# Side-chain chemistry of a minibinder against a DUF4260 protein

The target was a DUF4260 family protein from Streptomyces, or possibly one domain of it.

Target: MDIKNPVESPVTFNLHRLEYLVAFAVTIGFILWHFTDINWFAAIGLFLYIDLLGYIPGAIAYRRSADGRIHKAYYVLYNSMHSLLSVAAVGLLWMWLIGPEWALLALPFHVFGDRGVFGNFLKPFGLPFEPEDTPLVHQLTALLKRRSATDGPVPLPYEEHPATIAAVGAHR

Starting minibinder, 71 residues: EKELKEELEDLIKKAPAKEKPYLLIIAAILISHAYLKNGKANKEAISFLLQQDYIKENPEYYEILKKIKER

In silico complex, binder last:
């Protein structure tokens, strides 16, 4: 997405995923290269905290919610823990307090895997914390496209607005 | 042929409670984009969305729809 153009197509979304998929593959290559040098106890902890702190609280709250509404703080927590800035900060803090080590590859492995393999990017407010591709979403999209109210900035073959694409295609 | 407001209202009414907020926000986004592209807005459908509690609770969508309706 461009700062002056908030619209993103399936093509541009999938190109973003491909970039992260390449970064994920490089990360795997380094993990395999240094496999015996990795403190796997540290690597598991560095991998898990991102979801234990960032995902699980919101997921529980969302699944318990009758109307799918949860506090915006859950979205902020997810987005903070899954940001490249925060994992870089945790990595730098780890190197400063404990020391550099190959277990730190767990940080990019988690985030690049989320984005590249699963297409899980940051979660916008107002949309479901765990979106589902339901028949009603398709019915609504088709209705609004048919009635001309839904033409995006470009002629879309299937009214694929970035927020709609994120809502339909995003999992976790 | 049914009006857009009526078709939108029927679809939202039959949706499970967990899906209604999602459908309302998607509708708000898609209607706003149609306005930005071609300057056309279904003001009855916008009025329906502005009456919905979930839209009111999300000021970014509420204010955009309100501005579109006023033009």
């Amino acid at each position: 997405m461009d700062i002056k153009n908030p619209v993103e197509s399936p093509v541009t979304f999938n190109l973003h995923r491909l970039e992260y998929l390449v970064a994920f593959a490089v990360t795997i290559g380094f993990i395999l290269w240094h496999f015996t040098d990795i403190n796997w106890f540290a690597a598991i902890g560095l991998f898990l905290y991102i979801d234990l702190l960032g995902y699980i609280p919101g997921a529980i709250a969302y699944r318990r919610s009758a109307d799918g509404r949860i506090h915006k703080a859950y979205y902020v927590l997810y987005n903070s823990m899954h940001s490249l800035l925060s994992v870089a900060a945790v990595g730098l803090l780890w190197m400063w307090l404990i020391g550099p080590e190959w277990a730190l590859l767990a940080l990019p492995f988690h985030v690049f895997g989320d984005r590249g393999v699963f297409g899980n990017f940051l979660k916008p407010f107002g949309l479901p914390f765990e979106p589902e591709d339901t028949p009603l979403v398709h019915q609504l999209t088709a209705l609004l496209k048919r009635r001309s109210a839904t033409d995006g900035p470009v002629p879309l073959p299937y009214e694929e607005h970035p927020a709609t694409i994120a809502a339909v295609g995003a999992h976790r | 042929e049914k009006e857009l407001k009526e078709e939108l209202e029927d679809l939202i009414k039959k949706a499970p409670a967990k899906e209604k907020p999602y459908l309302l926000i998607i509708a708000a986004i898609l209607i706003s984009h149609a306005y930005l592209k071609n300057g056309k807005a279904n003001k009855e459908a916008i009025s329906f969305l502005l009456q919905q509690d979930y839209i009111k609770e999300n000021p970014e969508y509420y204010e955009i729809l309100k501005k579109i309706k006023e033009r």

The binder sat with its first two helices against the target's helical stretch from L136 to R147. Binder L4, L11, L23, I26, L30 and I31 covered a hydrophobic strip there, and E7 formed salt bridges with target R146 and R147. Binder K18, Y22, Y54 and E57 reached the region around target Y62, R69 and G126–P128. All structures and binding effects here are computed estimates that experiments would have to confirm.

## 1. A15P and Y54F

Binder A15, in a loop, grazed target L136. Y54, in helix 4, lay against target R69 and hydrogen-bonded to the G126 backbone. Predicted binding was much weaker than for the starting design, and the mutant could not be placed reliably. Phenylalanine lacks tyrosine's hydroxyl and proline restricts the backbone, so either mutation could have been responsible.

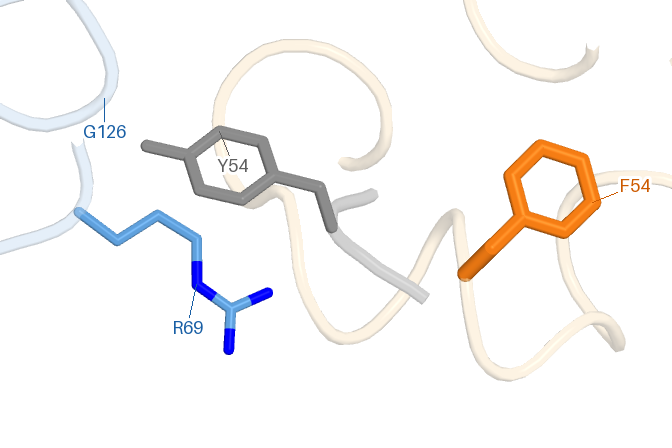
Y54F overlaid on the earlier pose near R69 and G126, with the old side chain gray, the new one orange and target residues blue. Dashes in these pictures mark polar contacts in a single prediction; the text counts only contacts that most of the models share.

## 2. K18P and L23S

In helix 2, binder K18 touched target Y62, D67 and G68 and hydrogen-bonded to the Y62 backbone, while L23 covered target L136, V137 and L140. The pair was expected to hurt badly, and no dependable pose emerged. Proline cannot reach as lysine does, and serine is small and polar for a hydrophobic patch, making both plausible causes.

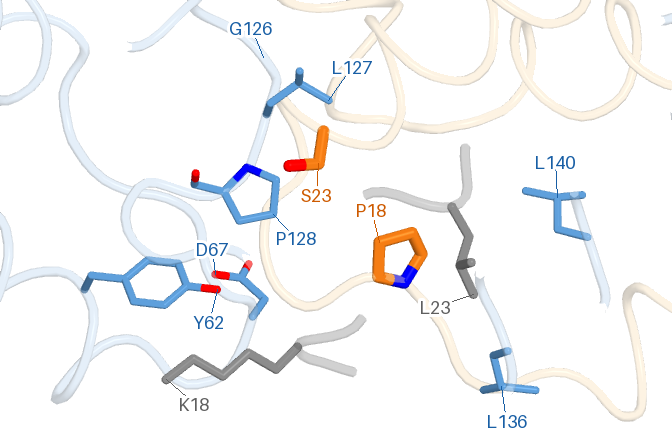
K18P and L23S overlaid on the earlier pose, with target Y62, D67, L136 and L140.

## 3. E1G and L30M

Binder E1, at the chain's start, brushed target R147, and L30 in helix 2 rested on target L144. Predicted affinity increased, and this mutant became the current lead.

G1 made no lasting contact, but M30 spanned target T141, L144 and K145. As the pose shifted, binder K14 met target L136 and P21 left target R69. Methionine's longer, flexible chain probably covered the helix better, although neither mutation was tested alone.

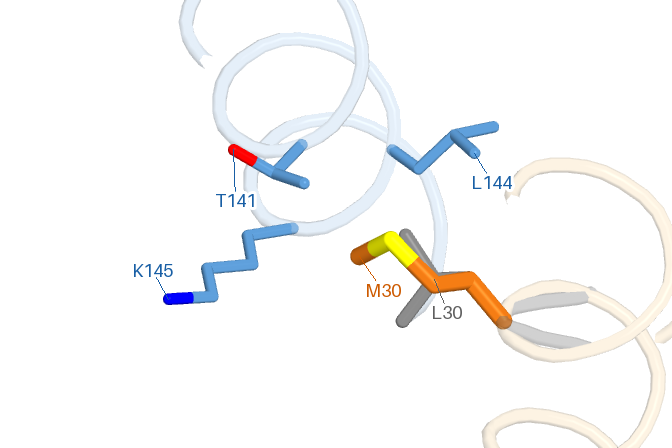
L30M near target T141, L144 and K145, with the old binder overlaid on the new pose.

## 4. L11I

Binder L11, in helix 1, sat against target Q139 and L140. Predicted binding was essentially unchanged, so the current lead stayed. I11 kept both partners, suggesting that either branching pattern fitted. In a shifted pose, binder A34 and N38 reached target S148 and A149, while A27 left target L140.

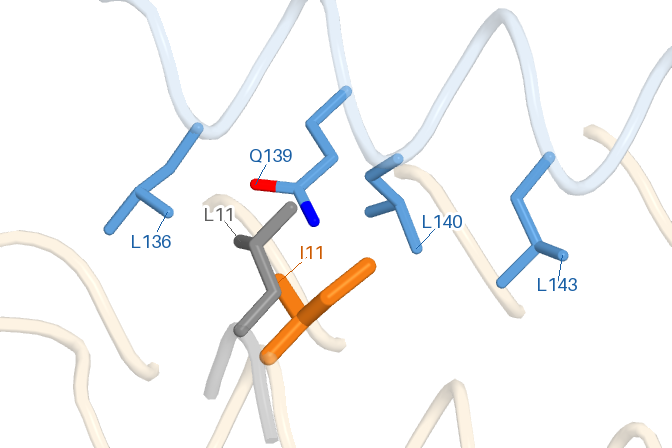
L11I beside target L136, Q139, L140 and L143.

## 5. L11G

This mutation removed the binder leucine that touched target Q139 and L140. The predicted effect was strongly negative, with no trustworthy pose. Since isoleucine had been tolerated, the position appeared to need hydrophobic bulk. Glycine supplies none and also tends to destabilize helices.

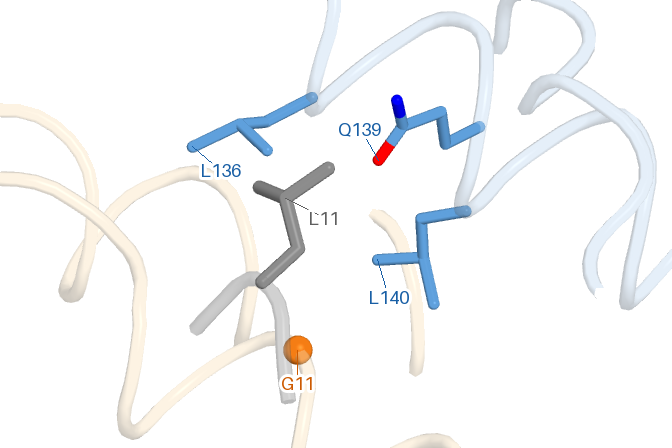
L11G near target L136, Q139 and L140.

## 6. K18T and E19T

Binder K18 touched target Y62 and G68 and hydrogen-bonded to the Y62 backbone, while E19 hydrogen-bonded to target T134. The mutant greatly underperformed the current lead in silico.

T18 touched only target D67, and T19 had no stable partner. The pose moved, also breaking the hydrogen bond from binder K14 to target Q139. Threonine was probably too short to replace these long polar side chains.

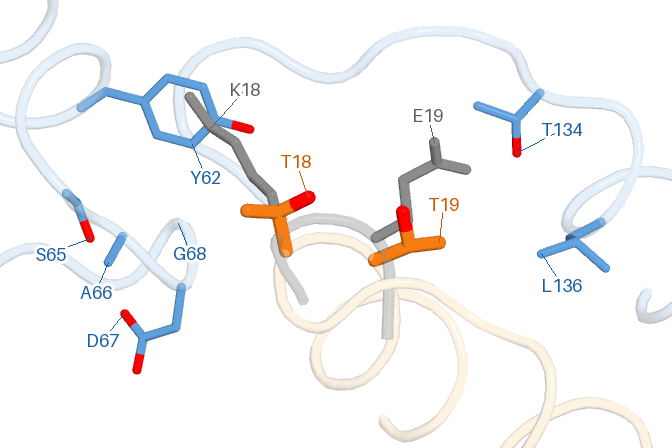
K18T and E19T, with target Y62, D67, G68 and T134.

## 7. K18M and N42M

Binder K18 supplied the hydrogen bond to target Y62, whereas loop residue N42 only skimmed target D151 and G152. Predicted affinity decreased sharply.

M18 lay against target Y62, D67 and G68 without that bond, and M42 found no consistent partner. Binder Y22 moved from target P131 and V137 toward Y62 and G68. This suggested that lysine's amino group mattered as well as its length, though N42M may have contributed.

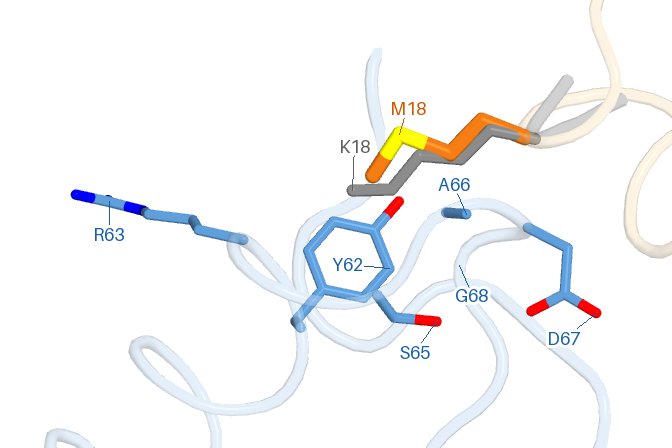
K18M near target Y62, D67 and G68.

## 8. L4M and E19D

Binder L4, in helix 1, touched target L143, L144 and R147, and E19 hydrogen-bonded to target T134. Together, the mutations made predicted binding far weaker.

In the shifted pose, M4 kept only R147 and D19 merely brushed target L136. The binder's hydrogen bonds from K2 and K14 also disappeared. Aspartate retains the charge but may have lacked the reach, and methionine apparently fitted this site less well than leucine.

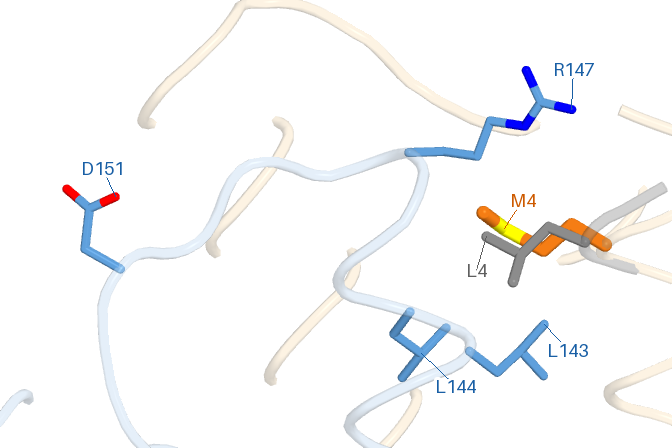
L4M near target L143, L144 and R147.

## 9. I64A

Binder I64, in helix 5, had no persistent contact with the target. The mutant outperformed the current lead in silico and replaced it, adding I64A to E1G and L30M.

A64 touched target V168 in a shifted pose. Binder K18 gained a backbone-to-backbone hydrogen bond with target A66 while leaving G68, and K14 left target L136. The smaller side chain may have let the binder settle more favorably.

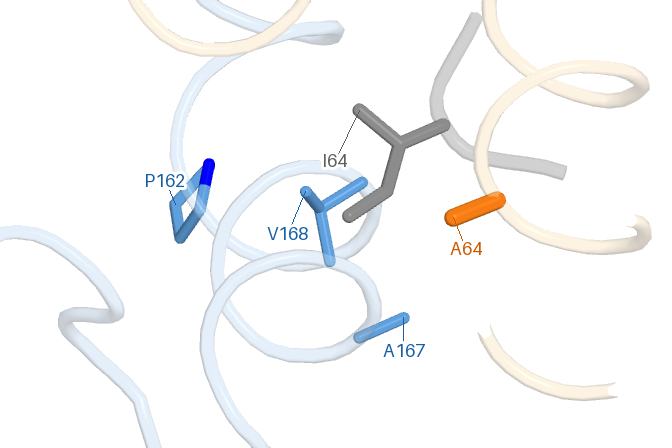
I64A near target P162, A167 and V168.

## 10. N38H and E57M

Binder N38, in helix 2, grazed target S148, and E57 in helix 4 formed a salt bridge with target R69. The predicted effect was neutral, and neither mutation was kept. H38 remained marginal, while M57 lay against R69. Nonpolar contact with arginine's long side chain may have compensated for the lost charge pair.

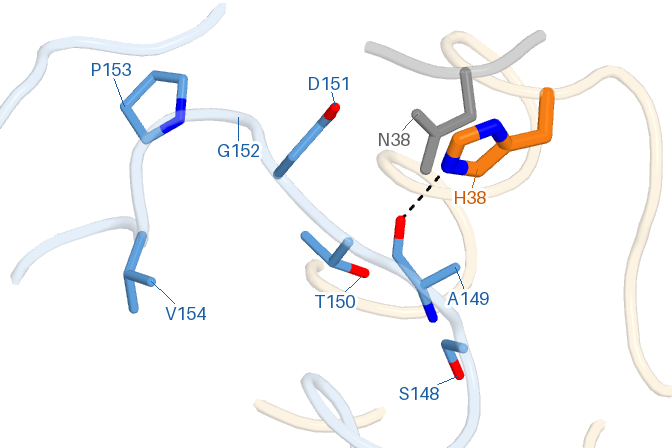
N38H near target S148, A149 and D151.

## 11. I25T and S32A

In helix 2, binder I25 rested on target L127, and S32 lightly touched target I165 and V168. Predicted affinity held about level, leaving the current lead in place.

T25 kept L127 and hydrogen-bonded to the target G126 backbone, while A32 had no regular partner. Binder Y61 also bonded to G126, and Y22 reached target E132, but A27 left target L140. Position 25 seemed not to require a large hydrophobic residue.

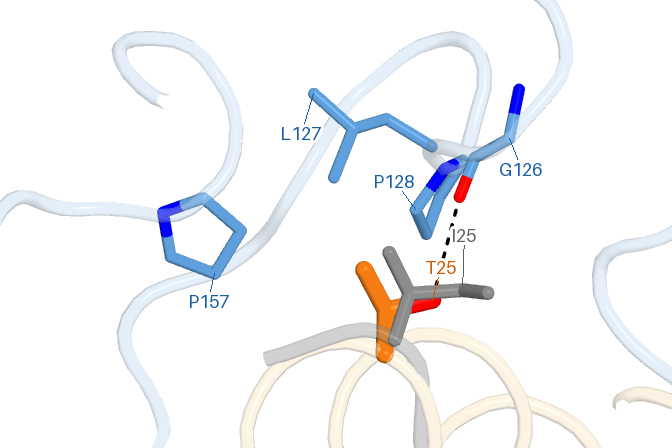
I25T beside target G126, L127 and P128.

## 12. N38W

Binder N38 had only a glancing contact with target S148. Tryptophan was expected to hurt binding, and it was not kept. W38 lay on target G152 and P153, but the pose shifted and binder K18 lost its backbone bond to target A66. Histidine had been tolerated, so the larger ring may have pulled the binder out of position.

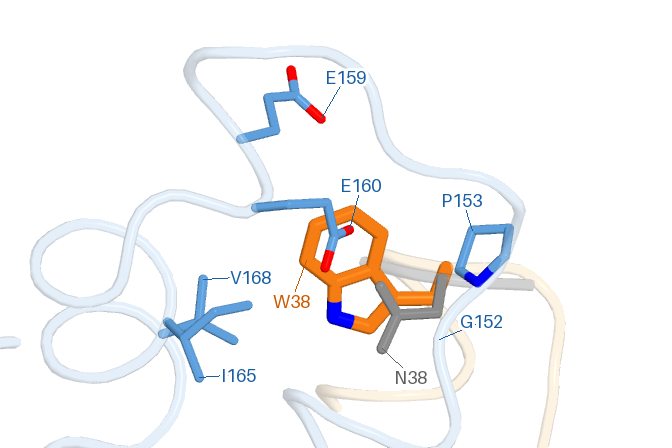
N38W near target G152 and P153, with the old binder overlaid on the new pose.

## 13. E7G and Y54L

Binder E7, in helix 1, touched target L143 and formed a salt bridge with R147. Y54 contacted target R69 and the G126 backbone. Predicted affinity fell steeply, and the binder's placement became uncertain. Glycine removed a charge pair and leucine a hydroxyl. Both Y54 replacements lacked that hydroxyl, but neither was tested in isolation.

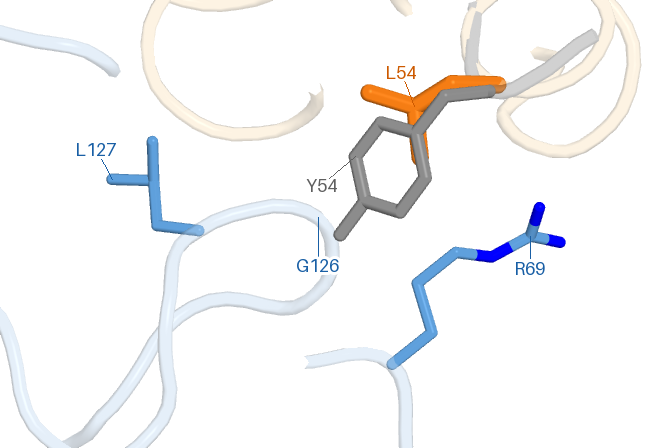
Y54L near target R69, G126 and L127.

## 14. Y22R and H33I

In helix 2, binder Y22 nestled among target L127, P128, P131 and V137, while H33 brushed target V7. The predicted effect was heavily negative.

R22 kept P128 and V137 and hydrogen-bonded to the target E132 backbone, but lost L127 and P131. I33 rested on V7. Binder E19 came near the like-charged E132, and K18 lost its bond to target A66. An aromatic ring probably suited the nonpolar site better than arginine, though H33I shared the outcome.

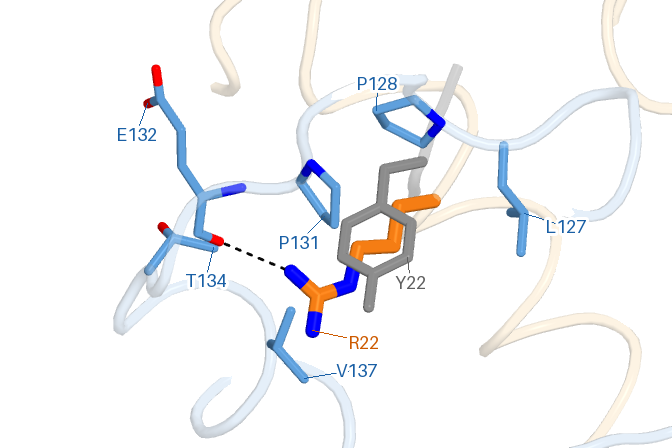
Y22R among target L127, P128, P131, E132 and V137.

## 15. L23V and Y61L

Binder L23 covered target L136, V137 and L140, while Y61 in helix 5 had no sustained contact. This mutant fell far behind the current lead in silico and yielded no reliable pose. Valine, like serine earlier, may have been too short to fill the patch. Losing Y61 could also have disturbed the binder's own fold.

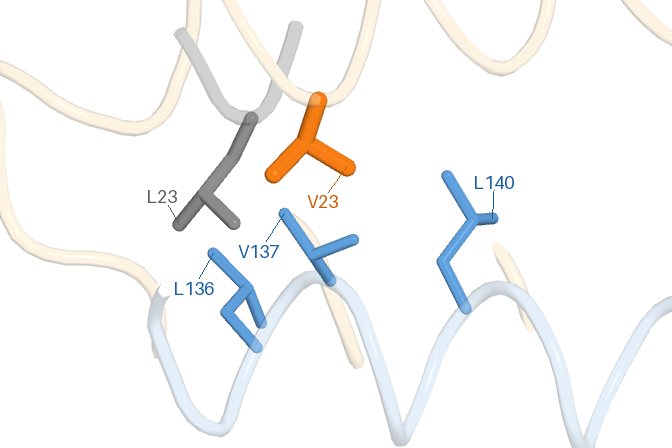
L23V facing target L136, V137 and L140.

## 16. I25A and H33Q

Binder I25 lay on target L127, and H33 skimmed target V7. Predicted binding was stronger, so both mutations were carried into the current lead.

A25 only grazed target G126 and L127, and Q33 lightly touched target P6, P155 and T164. Binder Y22 gained target E132 and Y61 hydrogen-bonded to the G126 backbone, while L4 and A27 left target L144 and L140, respectively. Less bulk at 25 may have made room for the tyrosines. However, those same gains had accompanied I25T without a predicted benefit, so they did not fully explain the result.

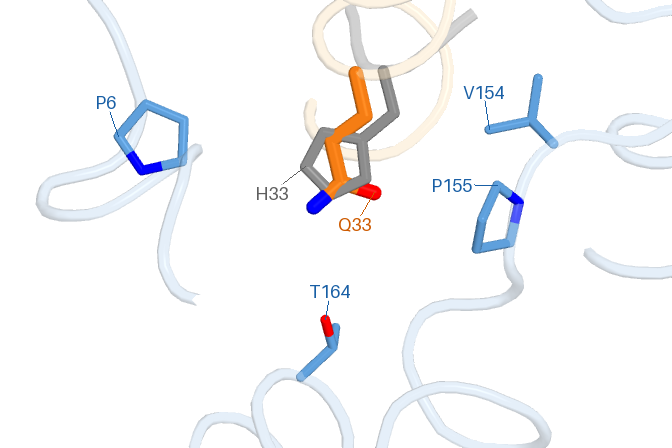
H33Q near target P6, P155 and T164, with the old binder overlaid on the new pose.

## 17. L11I and K14Q

In helix 1, binder L11 touched target Q139 and L140, and K14 hydrogen-bonded to Q139. Predicted affinity hardly moved, and the current lead was retained.

I11 again preserved leucine's contacts, while Q14 traded the hydrogen bond for contact with target L136. Binder E7 gained a salt bridge with target R146, and A17 met target D67. These gains may have offset the missing bond.

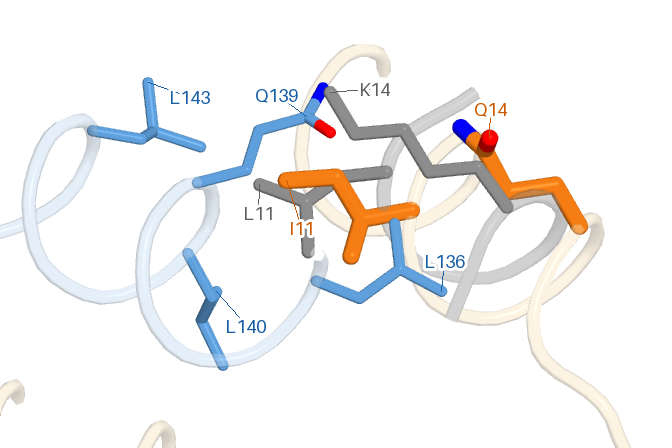
L11I and K14Q beside target L136, Q139, L140 and L143.

## 18. A15F

Binder loop residue A15 made only slight contact with target L136. Phenylalanine was expected to hurt binding severely and was not adopted. F15 pressed against L136 and binder E7 gained a salt bridge with target R146, but E19 approached the like-charged target E132. Crowding and repulsion were possible causes, although the contacts did not clearly account for so large an effect.

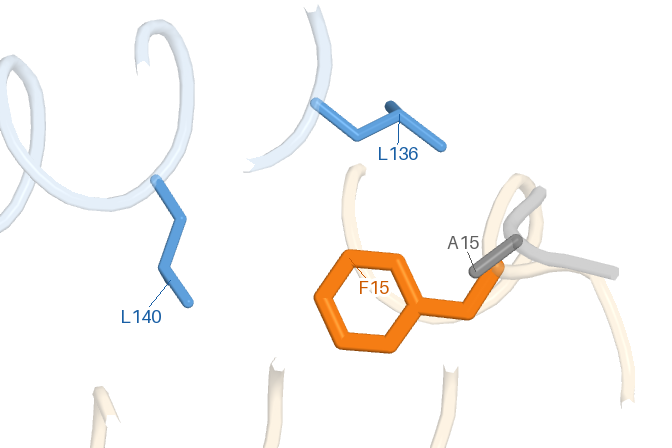
A15F near target L136 and L140.

## The best design and what this target favors

Mutant 16 was the best overall, carrying E1G, I25A, L30M, H33Q and I64A. Its modelled interface was confident, and it far outperformed the starting design in silico.

Final sequence: GKELKEELEDLIKKAPAKEKPYLLAIAAIMISQAYLKNGKANKEAISFLLQQDYIKENPEYYEALKKIKER

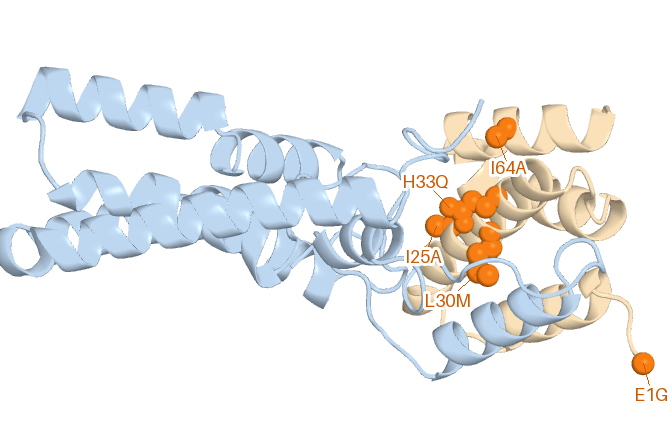
The final complex, with the target pale blue, the binder pale orange and side chains that differ from the start as orange spheres.

The predictions favored hydrophobic coverage of the target strip formed by L136, V137, L140, L143 and L144. The binder supplied it through leucine at 4 and 23, leucine or isoleucine at 11, isoleucine at 26 and 31, and methionine at 30. Binder Y22 added an aromatic ring against target P128, P131 and V137.

Around that core, the models favored polar groups with enough reach: binder E7 to target R147, K18 to the Y62 and R63 backbone, E19 to T134, and Y54 to the G126 backbone. Most of this evidence came from paired mutations, so individual contributions remained uncertain. Binder K14 and E57 appeared more replaceable.

The predictions also favored small residues at binder 15 and 64, and allowed one at 25. They argued against shrinking the hydrophobic side chains at 11 and 23, shortening or removing the polar anchors, and placing bulky aromatics at 15 or 38, even where these added contact.